**Biochemist:** The target is the serine/threonine-protein kinase RsbW from Nocardioides scoriae.

Its sequence: MTSTSVVTPEGPTVSNRPDVELRLPAESAYVAVLRMTTAGLAARLDFTLDDIEDLRMAVGEACALVLEHASARGDLRASFDLSDGSIRVSISADSEPGSEPDSDSFGWQVLTALTSDVRTHREGALLWVSFTVRSSITA

The starting nanobody, numbered sequentially along the chain: EVQLVESGGGLVQTGGSLRLSCTASGSIFRFYIMGWYRQVPGTQYELVAGIKRSRILLYEDSVKGRFTISRDNAKNTLYLQMNSLKPEDTGMYYCAGIDLETQDESWGQGTQVTVSS

Backbone model:
């Protein structure tokens, strides 16, 4: 695992500093960048193609959840913690006051079905969604 | 683009069975996840069952043990076998798929299922 730029601690993540962090505009057009980066990171793990496709889908759904009520001037942020055979992903955006993620949505159901240990919470203006994907080979 | 068309709905008595089919105008392999949804008019869609490629992803609690989702990529068809039907299963049933690369949703037009007492 690369010792990467660790710039922002996560909420209740396993690590003080993530292995990789990205900051992008809070716009749906940049979700594809996150999905591509996530697939690239997964190539460093013993993930099957199916695992990588699950991870790509889960990242996209988590992004959609945090972006639904994202503030116009905020960022989309993603943090990645790589372990042997797994990846923990945390995605956040600044959300409008009083907004809530729709945990009954299709996207939420997909996210929870493809991944494990799905969590959401607010820290100030930030809405976080985090989850873990484990390799079907090493898990 | 790929169109999804449902069939197999109808009127059935309580305790009866129906098999819904959802046929695509093209390959359904592009859809990483497919599912069956139902709606009582004026309400949100409720996900009834979902399948990832050939692996069952989930069932809504009230249909577990009674409904079976399956997917035949060679026939470009998604199925929902519904057994032991109850009046509360009445609704419009839609199939949907999520494109693997774009995450765009594709939806069918729906097929009516009505369960009488």
């Amino acid at each position: 695992m690369t010792s990467t730029s660790v710039v922002t601690p996560e909420g209740p993540t396993v690590s003080n500093r993530p292995d990789v962090e990205l900051r992008l505009p809070a716009e749906s057009a940049y979700v594809a960048v996150l999905r591509m980066t996530t697939a690239g990171l997964a190539a460093r793990l013993d993930f099957t193609l199916d695992d990588i496709e699950d991870l790509r889908m889960a990242v996209g759904e988590a992004c959609a959840l945090v972006l639904e009520h994202a503030s116009a001037r905020g960022d989309l942020r993603a943090s990645f913690d790589l372990s042997d055979g797994s990846i923990r992903v945390s995605i956040s955006a600044d959300s409008e006051p009083g907004s809530e993620p729709d945990s009954d949505s299709f996207g939420w159901q997909v996210l929870t079905a493809l991944t494990s240990d799905v969590r959401t919470h607010r820290e100030g203006a930030l809405l976080w969604v985090s989850f873990t994907v484990r390799s079907s080979i090493t898990a | 683009e790929v169109q999804l068309v449902e069939s197999g709905g109808g009127l059935v008595q309580t305790g009866g069975s129906l098999r819904l089919s959802c046929t695509a105008s093209g390959s359904i392999f592009r859809f990483y996840i497919m599912g069956w949804y139902r709606q009582v008019p004026g309400t949100q869609y409720e996900l009834v069952a979902g399948i990832k490629r050939s692996r069952i992803l989930l069932y809504e609690d009230s249909v577990k043990g009674r409904f079976t989702i399956s997917r035949d990529n060679a026939k470009n068809t998604l199925y929902l076998q519904m057994n032991s039907l109850k009046p509360e299963d009445t609704g419009m049933y839609y199939c949907a798929g999520i494109d693997l690369e774009t995450q765009d949703e594709s939806w069918g037009q729906g097929t009516q299922v009505t369960v009488s007492s």

Every structure and outcome here is computed, and nothing comes from measurement.

What does E101A, in the binder's CDR3, do in the first round?

**Structural biologist:** Predicted binding is essentially unchanged, so the starting design remains our baseline. Alanine gives up the salt bridge to target R56 but keeps the backbone hydrogen bond to target R35. Meanwhile, binder R55 gains a salt bridge with target D54. Either that compensates, or the glutamate side chain contributes little.

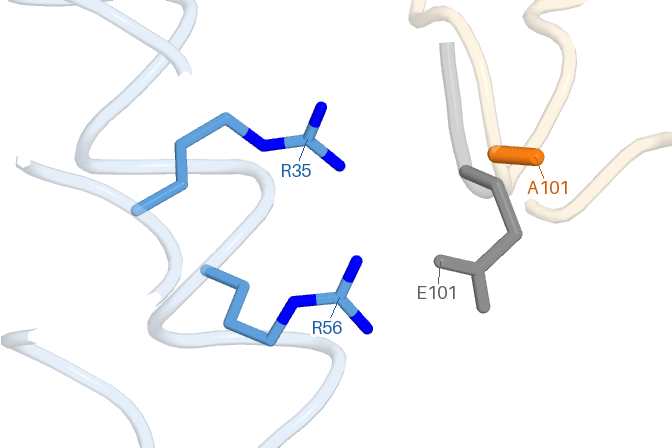
E101A beside target R35 and R56, with the old side chain in gray, the new one in orange and target residues in blue. Only one of the repeated predictions is pictured each time, with dashes for its possible hydrogen bonds; the text follows the consensus of the predictions, so the two can differ.

**Biochemist:** What about K52T, in CDR2?

**Structural biologist:** That is a far poorer predicted binder, and the lysine stays. It forms salt bridges with target D50 and D54 and rests against D54. With threonine, the nanobody cannot be placed reliably on the target. A short, neutral side chain presumably lacks both the reach and the charge for this acidic patch.

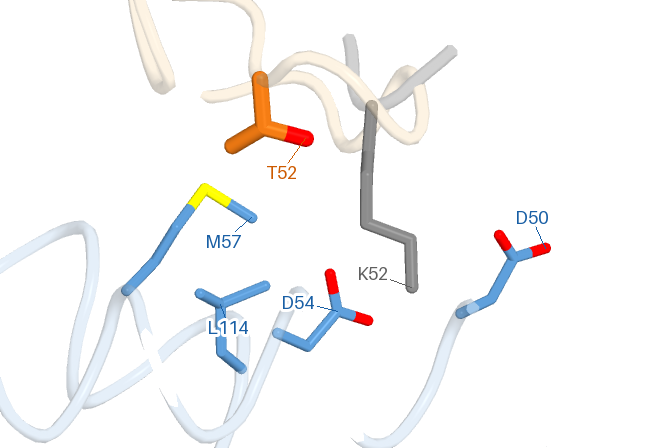
K52T with target D50, D54, M57 and L114.

**Biochemist:** How does F29E, in CDR1, fare?

**Structural biologist:** It is about level with the baseline and is not kept. Neither phenylalanine nor glutamate makes a lasting contact with the target, which probably explains why such a drastic change in chemistry matters so little.

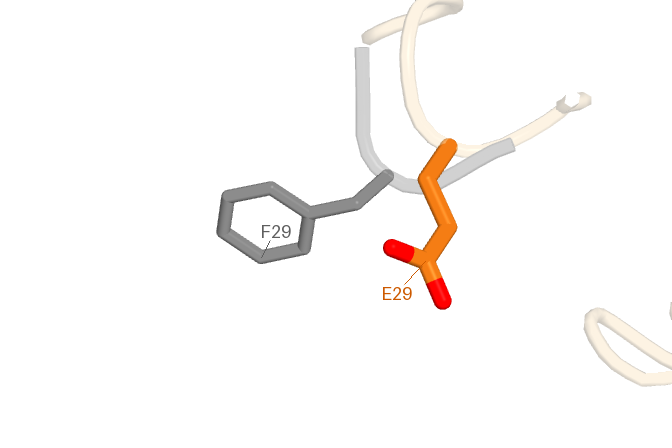
F29E, with no target residue near enough to be drawn.

**Biochemist:** And Q103Y, in CDR3?

**Structural biologist:** Predicted binding is reduced, so we keep glutamine. It hydrogen bonds to target R35, E61 and the backbone of M57, while fitting against R35, M57 and G60. The tyrosine variant has no dependable pose, so I can only infer that a rigid ring is too bulky for this snug, polar site.

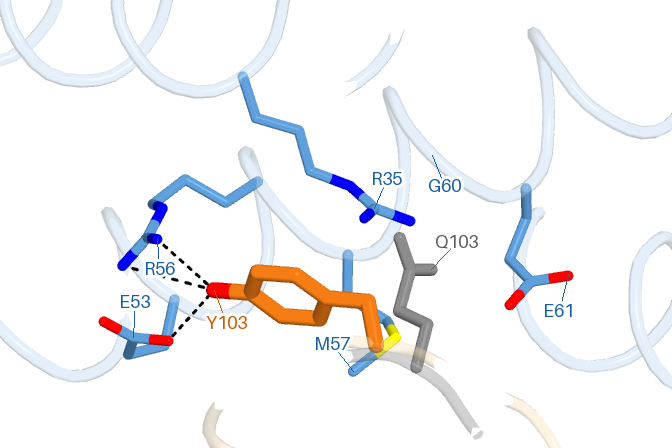
Q103Y among target R35, M57, G60 and E61.

**Biochemist:** What comes of L58F, in CDR2?

**Structural biologist:** It is superior by the score and becomes the baseline. Leucine only grazes target A113, whereas phenylalanine brushes target Q109 on the same helix. The larger ring may cover the edge of the interface better, but contacts this light do not really explain the gain.

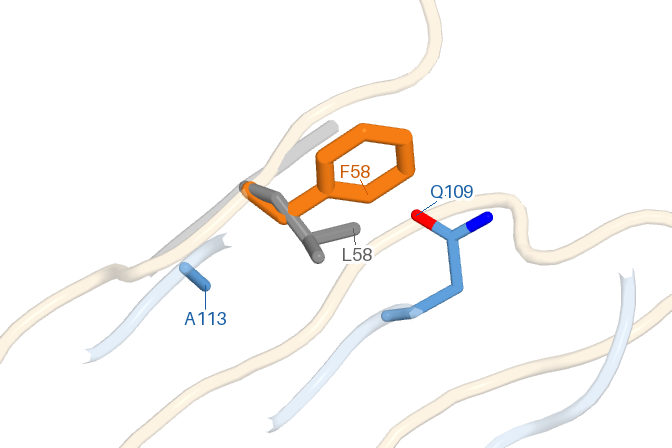
L58F near target Q109 and A113.

**Biochemist:** With F58 in the binder, what does E101K do?

**Structural biologist:** It makes a poorer predicted binder and is dropped. In this baseline the glutamate shows just its backbone hydrogen bond to target R35, which lysine preserves. Elsewhere, binder I98 loses contact with target M57. Since alanine is tolerated here, the likely trouble is adding positive charge near the target's arginines, more than removing the acid.

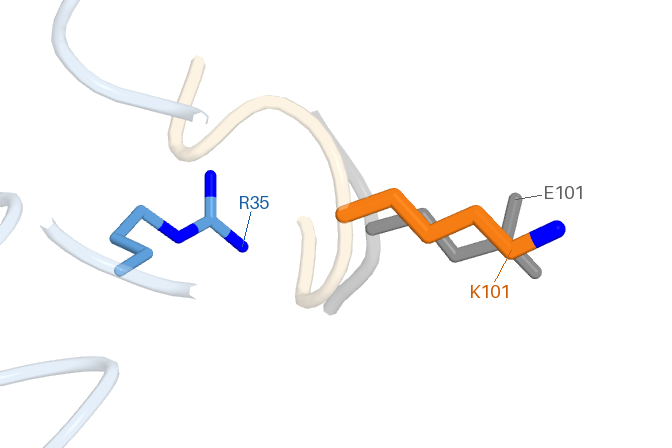
E101K beside target R35.

**Biochemist:** How about I98L, in CDR3?

**Structural biologist:** Predicted binding holds about steady, and isoleucine stays. It lies against target M57 and F106. Leucine keeps those contacts and also reaches target V110, but binder Y37 loses its hydrogen bond to the backbone of target F106. An aliphatic side chain of the same size seems to fit, with the gain and loss perhaps cancelling.

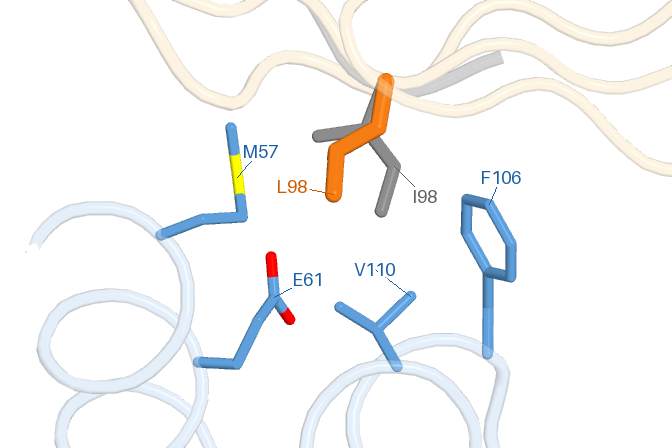
I98L with target M57, E61, F106 and V110.

**Biochemist:** What happens with Q103K?

**Structural biologist:** It is far inferior by the score, so the baseline stands. Glutamine's hydrogen bonds to target R35, E61 and the M57 backbone give way to a complex too uncertain to interpret. Lysine might look like a partner for E61, but it would also bring positive charge toward R35. An amide both donates and accepts hydrogen bonds, which may be why glutamine suits a site between opposite charges.

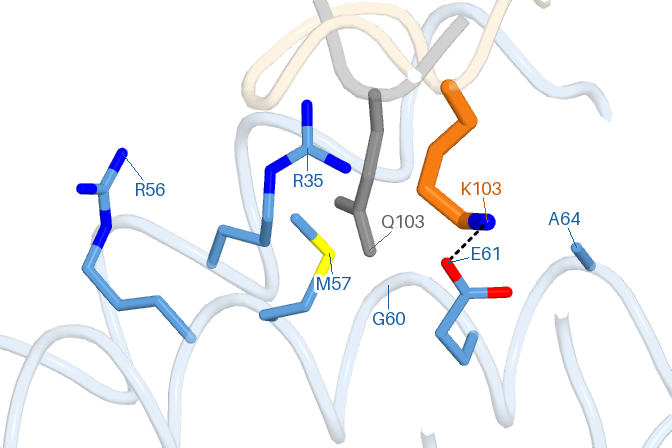
Q103K among target R35, R56, M57, G60 and E61.

**Biochemist:** And E105H, further along CDR3?

**Structural biologist:** Predicted binding is improved, and this replacement joins L58F in the baseline. The glutamate leans on target F106 but sits close to target E61, another negative charge. Histidine keeps the F106 contact and hydrogen bonds to E61. The gain plausibly comes from exchanging repulsion for a favorable polar interaction.

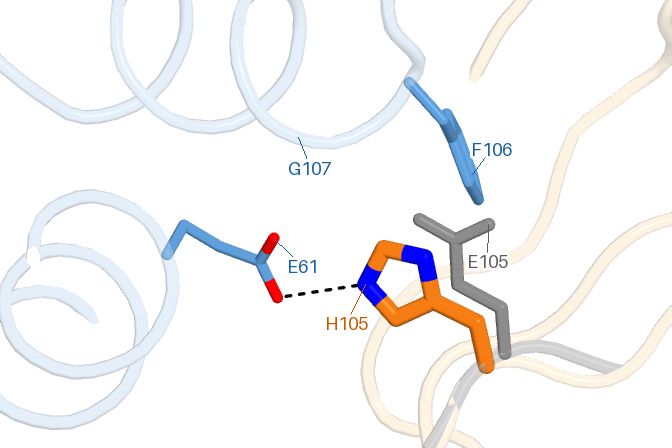
E105H with target E61, F106 and G107.

**Biochemist:** How does E101A behave on this new baseline?

**Structural biologist:** Again it makes no real difference by the score, and it is not adopted. The hydrogen bond to target R35 comes from the binder's backbone, so alanine supplies it just as glutamate does. That strengthens the inference that the acidic side chain is dispensable.

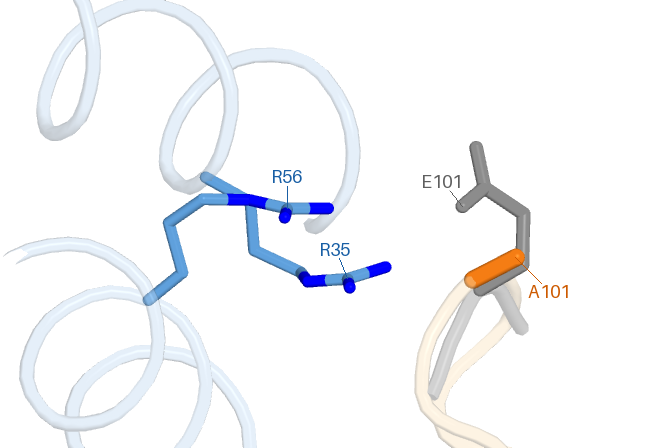
E101A near target R35 and R56.

**Biochemist:** What is the result of I98F?

**Structural biologist:** Predicted binding is sharply reduced, so isoleucine remains. Phenylalanine still meets target M57 and F106, and it adds contact with target E61. However, binder A96 loses touch with F106, and binder Q103 loses both its packing against M57 and its hydrogen bond to that residue's backbone. The ring appears to make room for itself at its neighbors' expense.

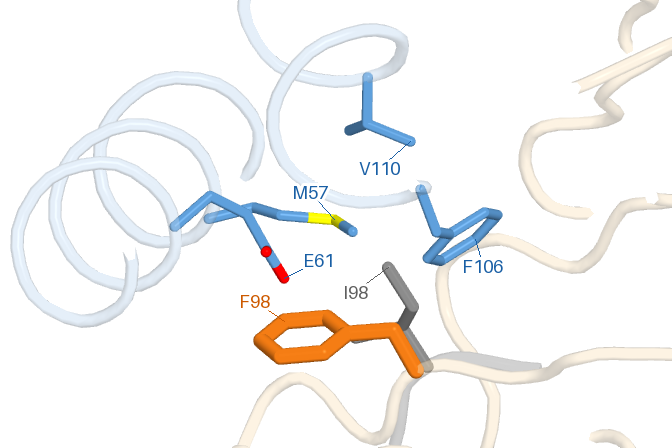
I98F with target M57, E61, F106 and V110.

**Biochemist:** Back in CDR2, what does K52L do?

**Structural biologist:** It is inferior by the score and is set aside. Lysine's salt bridges to target D50 and D54 disappear, and leucine only skims target D54 and L114. The penalty is smaller than with threonine, but both neutral replacements point to the value of a positive charge that can reach those aspartates.

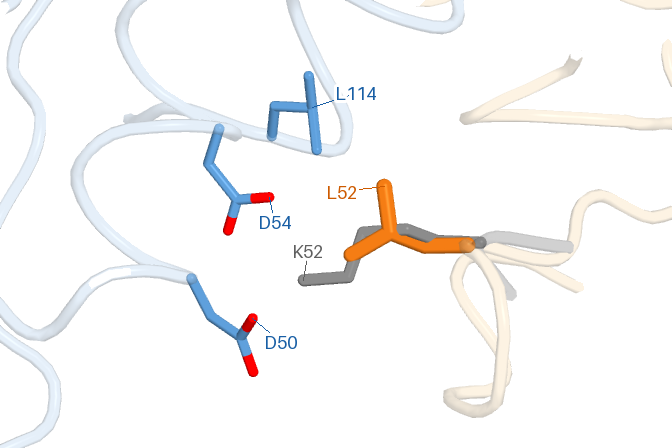
K52L beside target D50, D54 and L114.

**Biochemist:** How does the round with L100G, in CDR3, turn out?

**Structural biologist:** Predicted binding is about the same, and leucine is retained. In the baseline, this residue engages target R35 through a backbone hydrogen bond, and glycine makes it too. Removing the whole side chain has little effect, which suggests that the main chain does the work here.

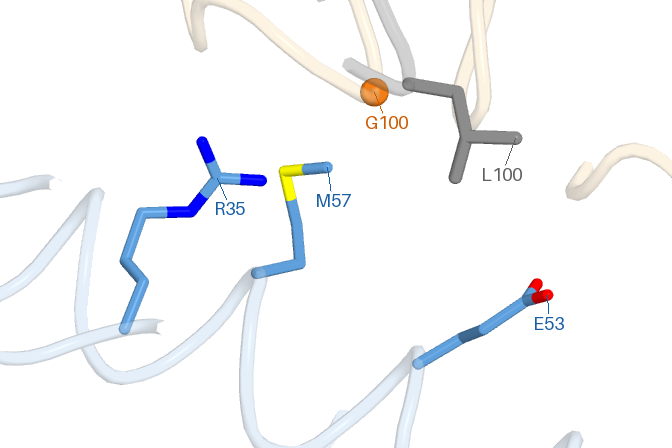
L100G with target R35, E53 and M57.

**Biochemist:** What about H105L?

**Structural biologist:** That gives a much poorer predicted binder, so histidine stays. Its hydrogen bond to target E61 and its contact with target F106 both vanish, and leucine finds no stable partner. Binder A96 also comes away from F106, and binder K52 no longer nestles against target D54. Simply avoiding a negative charge is apparently not enough, and histidine's polar ring seems to contribute in its own right.

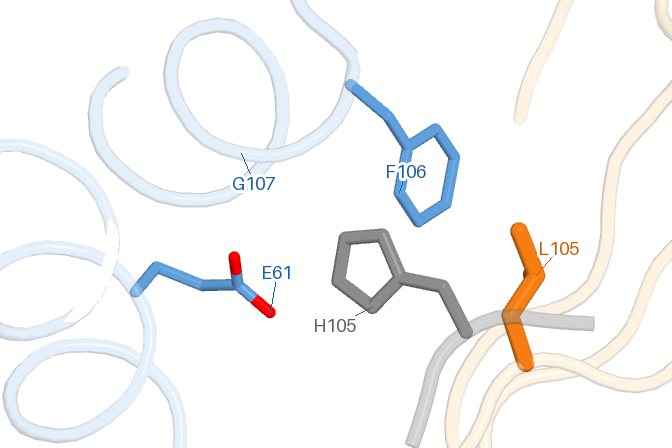
H105L near target E61, F106 and G107.

**Biochemist:** And T102N, also in CDR3?

**Structural biologist:** By the score it roughly ties with the baseline, which we keep. Threonine and asparagine each make only glancing contact with target R35, so there seems to be little to gain or lose between these small polar residues.

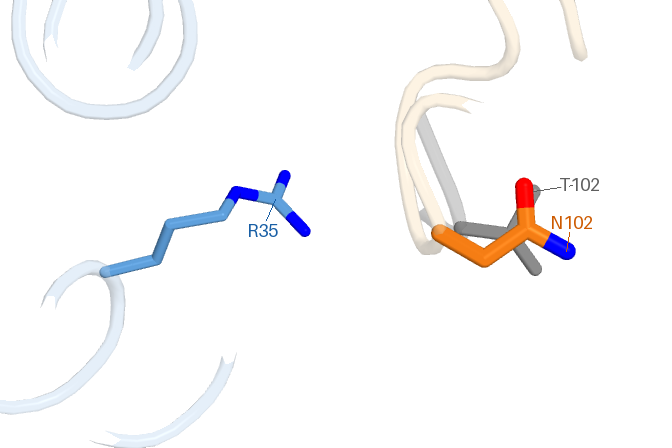
T102N beside target R35.

**Biochemist:** What does I98W bring?

**Structural biologist:** Predicted binding is greatly reduced, and the replacement is discarded. Tryptophan touches target M57 and F106 just as isoleucine does, so the contacts alone do not account for the drop. Given that leucine is tolerated and phenylalanine is not, excess bulk is the likeliest cause.

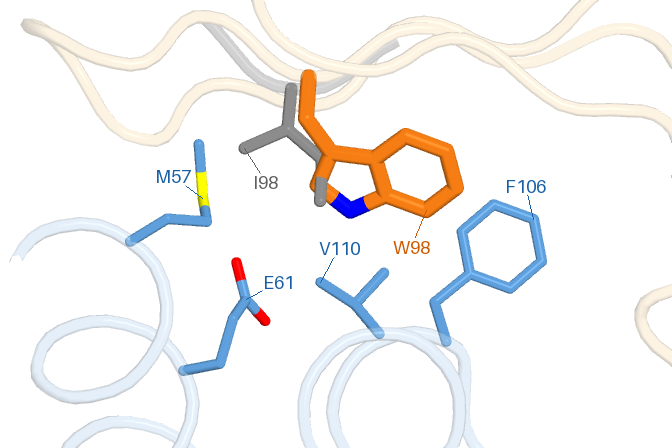
I98W with target M57, E61, F106 and V110.

**Biochemist:** How does L57Y, in the binder's CDR2, compare?

**Structural biologist:** It is a poorer predicted binder, so leucine stays. Leucine sits against target A113 and L114, while tyrosine holds on to A113 alone. Binder K52 also loses its salt bridge to target D50. The longer, more polar ring may fit this hydrophobic patch less well and disturb the rest of the loop.

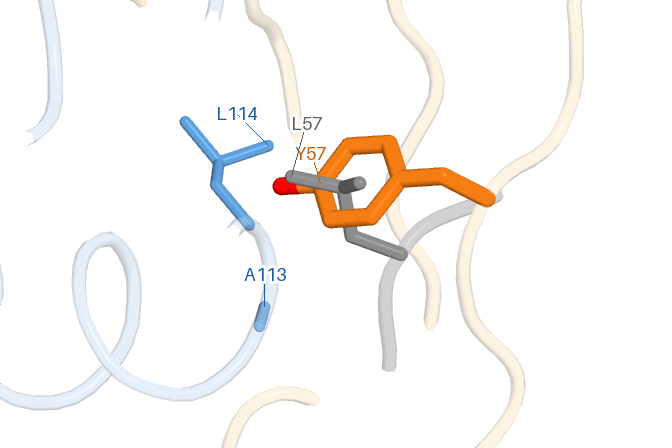
L57Y near target A113 and L114.

**Biochemist:** What happens with T102S?

**Structural biologist:** Predicted binding is practically unchanged, and threonine is kept. Serine, like threonine, scarcely reaches target R35, so the missing methyl group seems unimportant to the interface.

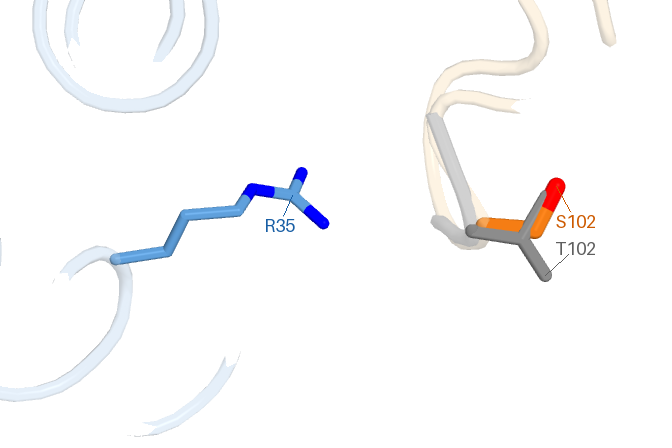
T102S beside target R35.

**Biochemist:** Which design is best overall?

**Structural biologist:** The one carrying L58F+E105H. It is a far better predicted binder than the starting nanobody, and its interface is modelled with moderate confidence.

Its sequence: EVQLVESGGGLVQTGGSLRLSCTASGSIFRFYIMGWYRQVPGTQYELVAGIKRSRILFYEDSVKGRFTISRDNAKNTLYLQMNSLKPEDTGMYYCAGIDLETQDHSWGQGTQVTVSS

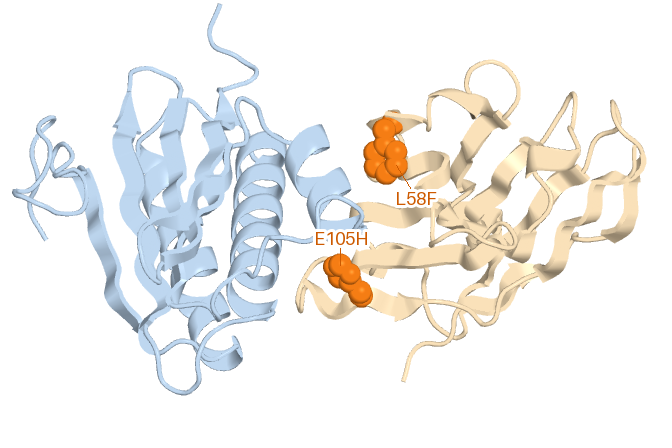
The whole final complex, with the target in pale blue, the binder in pale orange and the side chains of L58F+E105H as orange spheres.

**Biochemist:** So what does this target want from a binder?

**Structural biologist:** The predictions favor matching polar partners along its acidic helix. That means lysine at binder position 52 for target D50 and D54, glutamine at 103 between target R35 and E61, and histidine at 105 to hydrogen bond with E61 while touching target F106. Binder Y32 and R53 also engage the acidic helix, though no replacement tests them.

For the hydrophobic surface, they favor medium aliphatic side chains: isoleucine or leucine at binder position 98 against target M57 and F106, and leucine at binder position 57 against target A113 and L114. Binder I33, Y37, L47 and A96, also untested, help surround F106. Phenylalanine is preferred to leucine at binder position 58, where it rests on target Q109 in the final model.

Binder positions 100 and 101 hold target R35 through their backbone and accept smaller residues, while 29 and 102 tolerate the replacements tried. The predictions argue against neutral residues at binder position 52, aromatic bulk at 57, 98 or 103, lysine at 101 or 103, and glutamate or leucine at 105.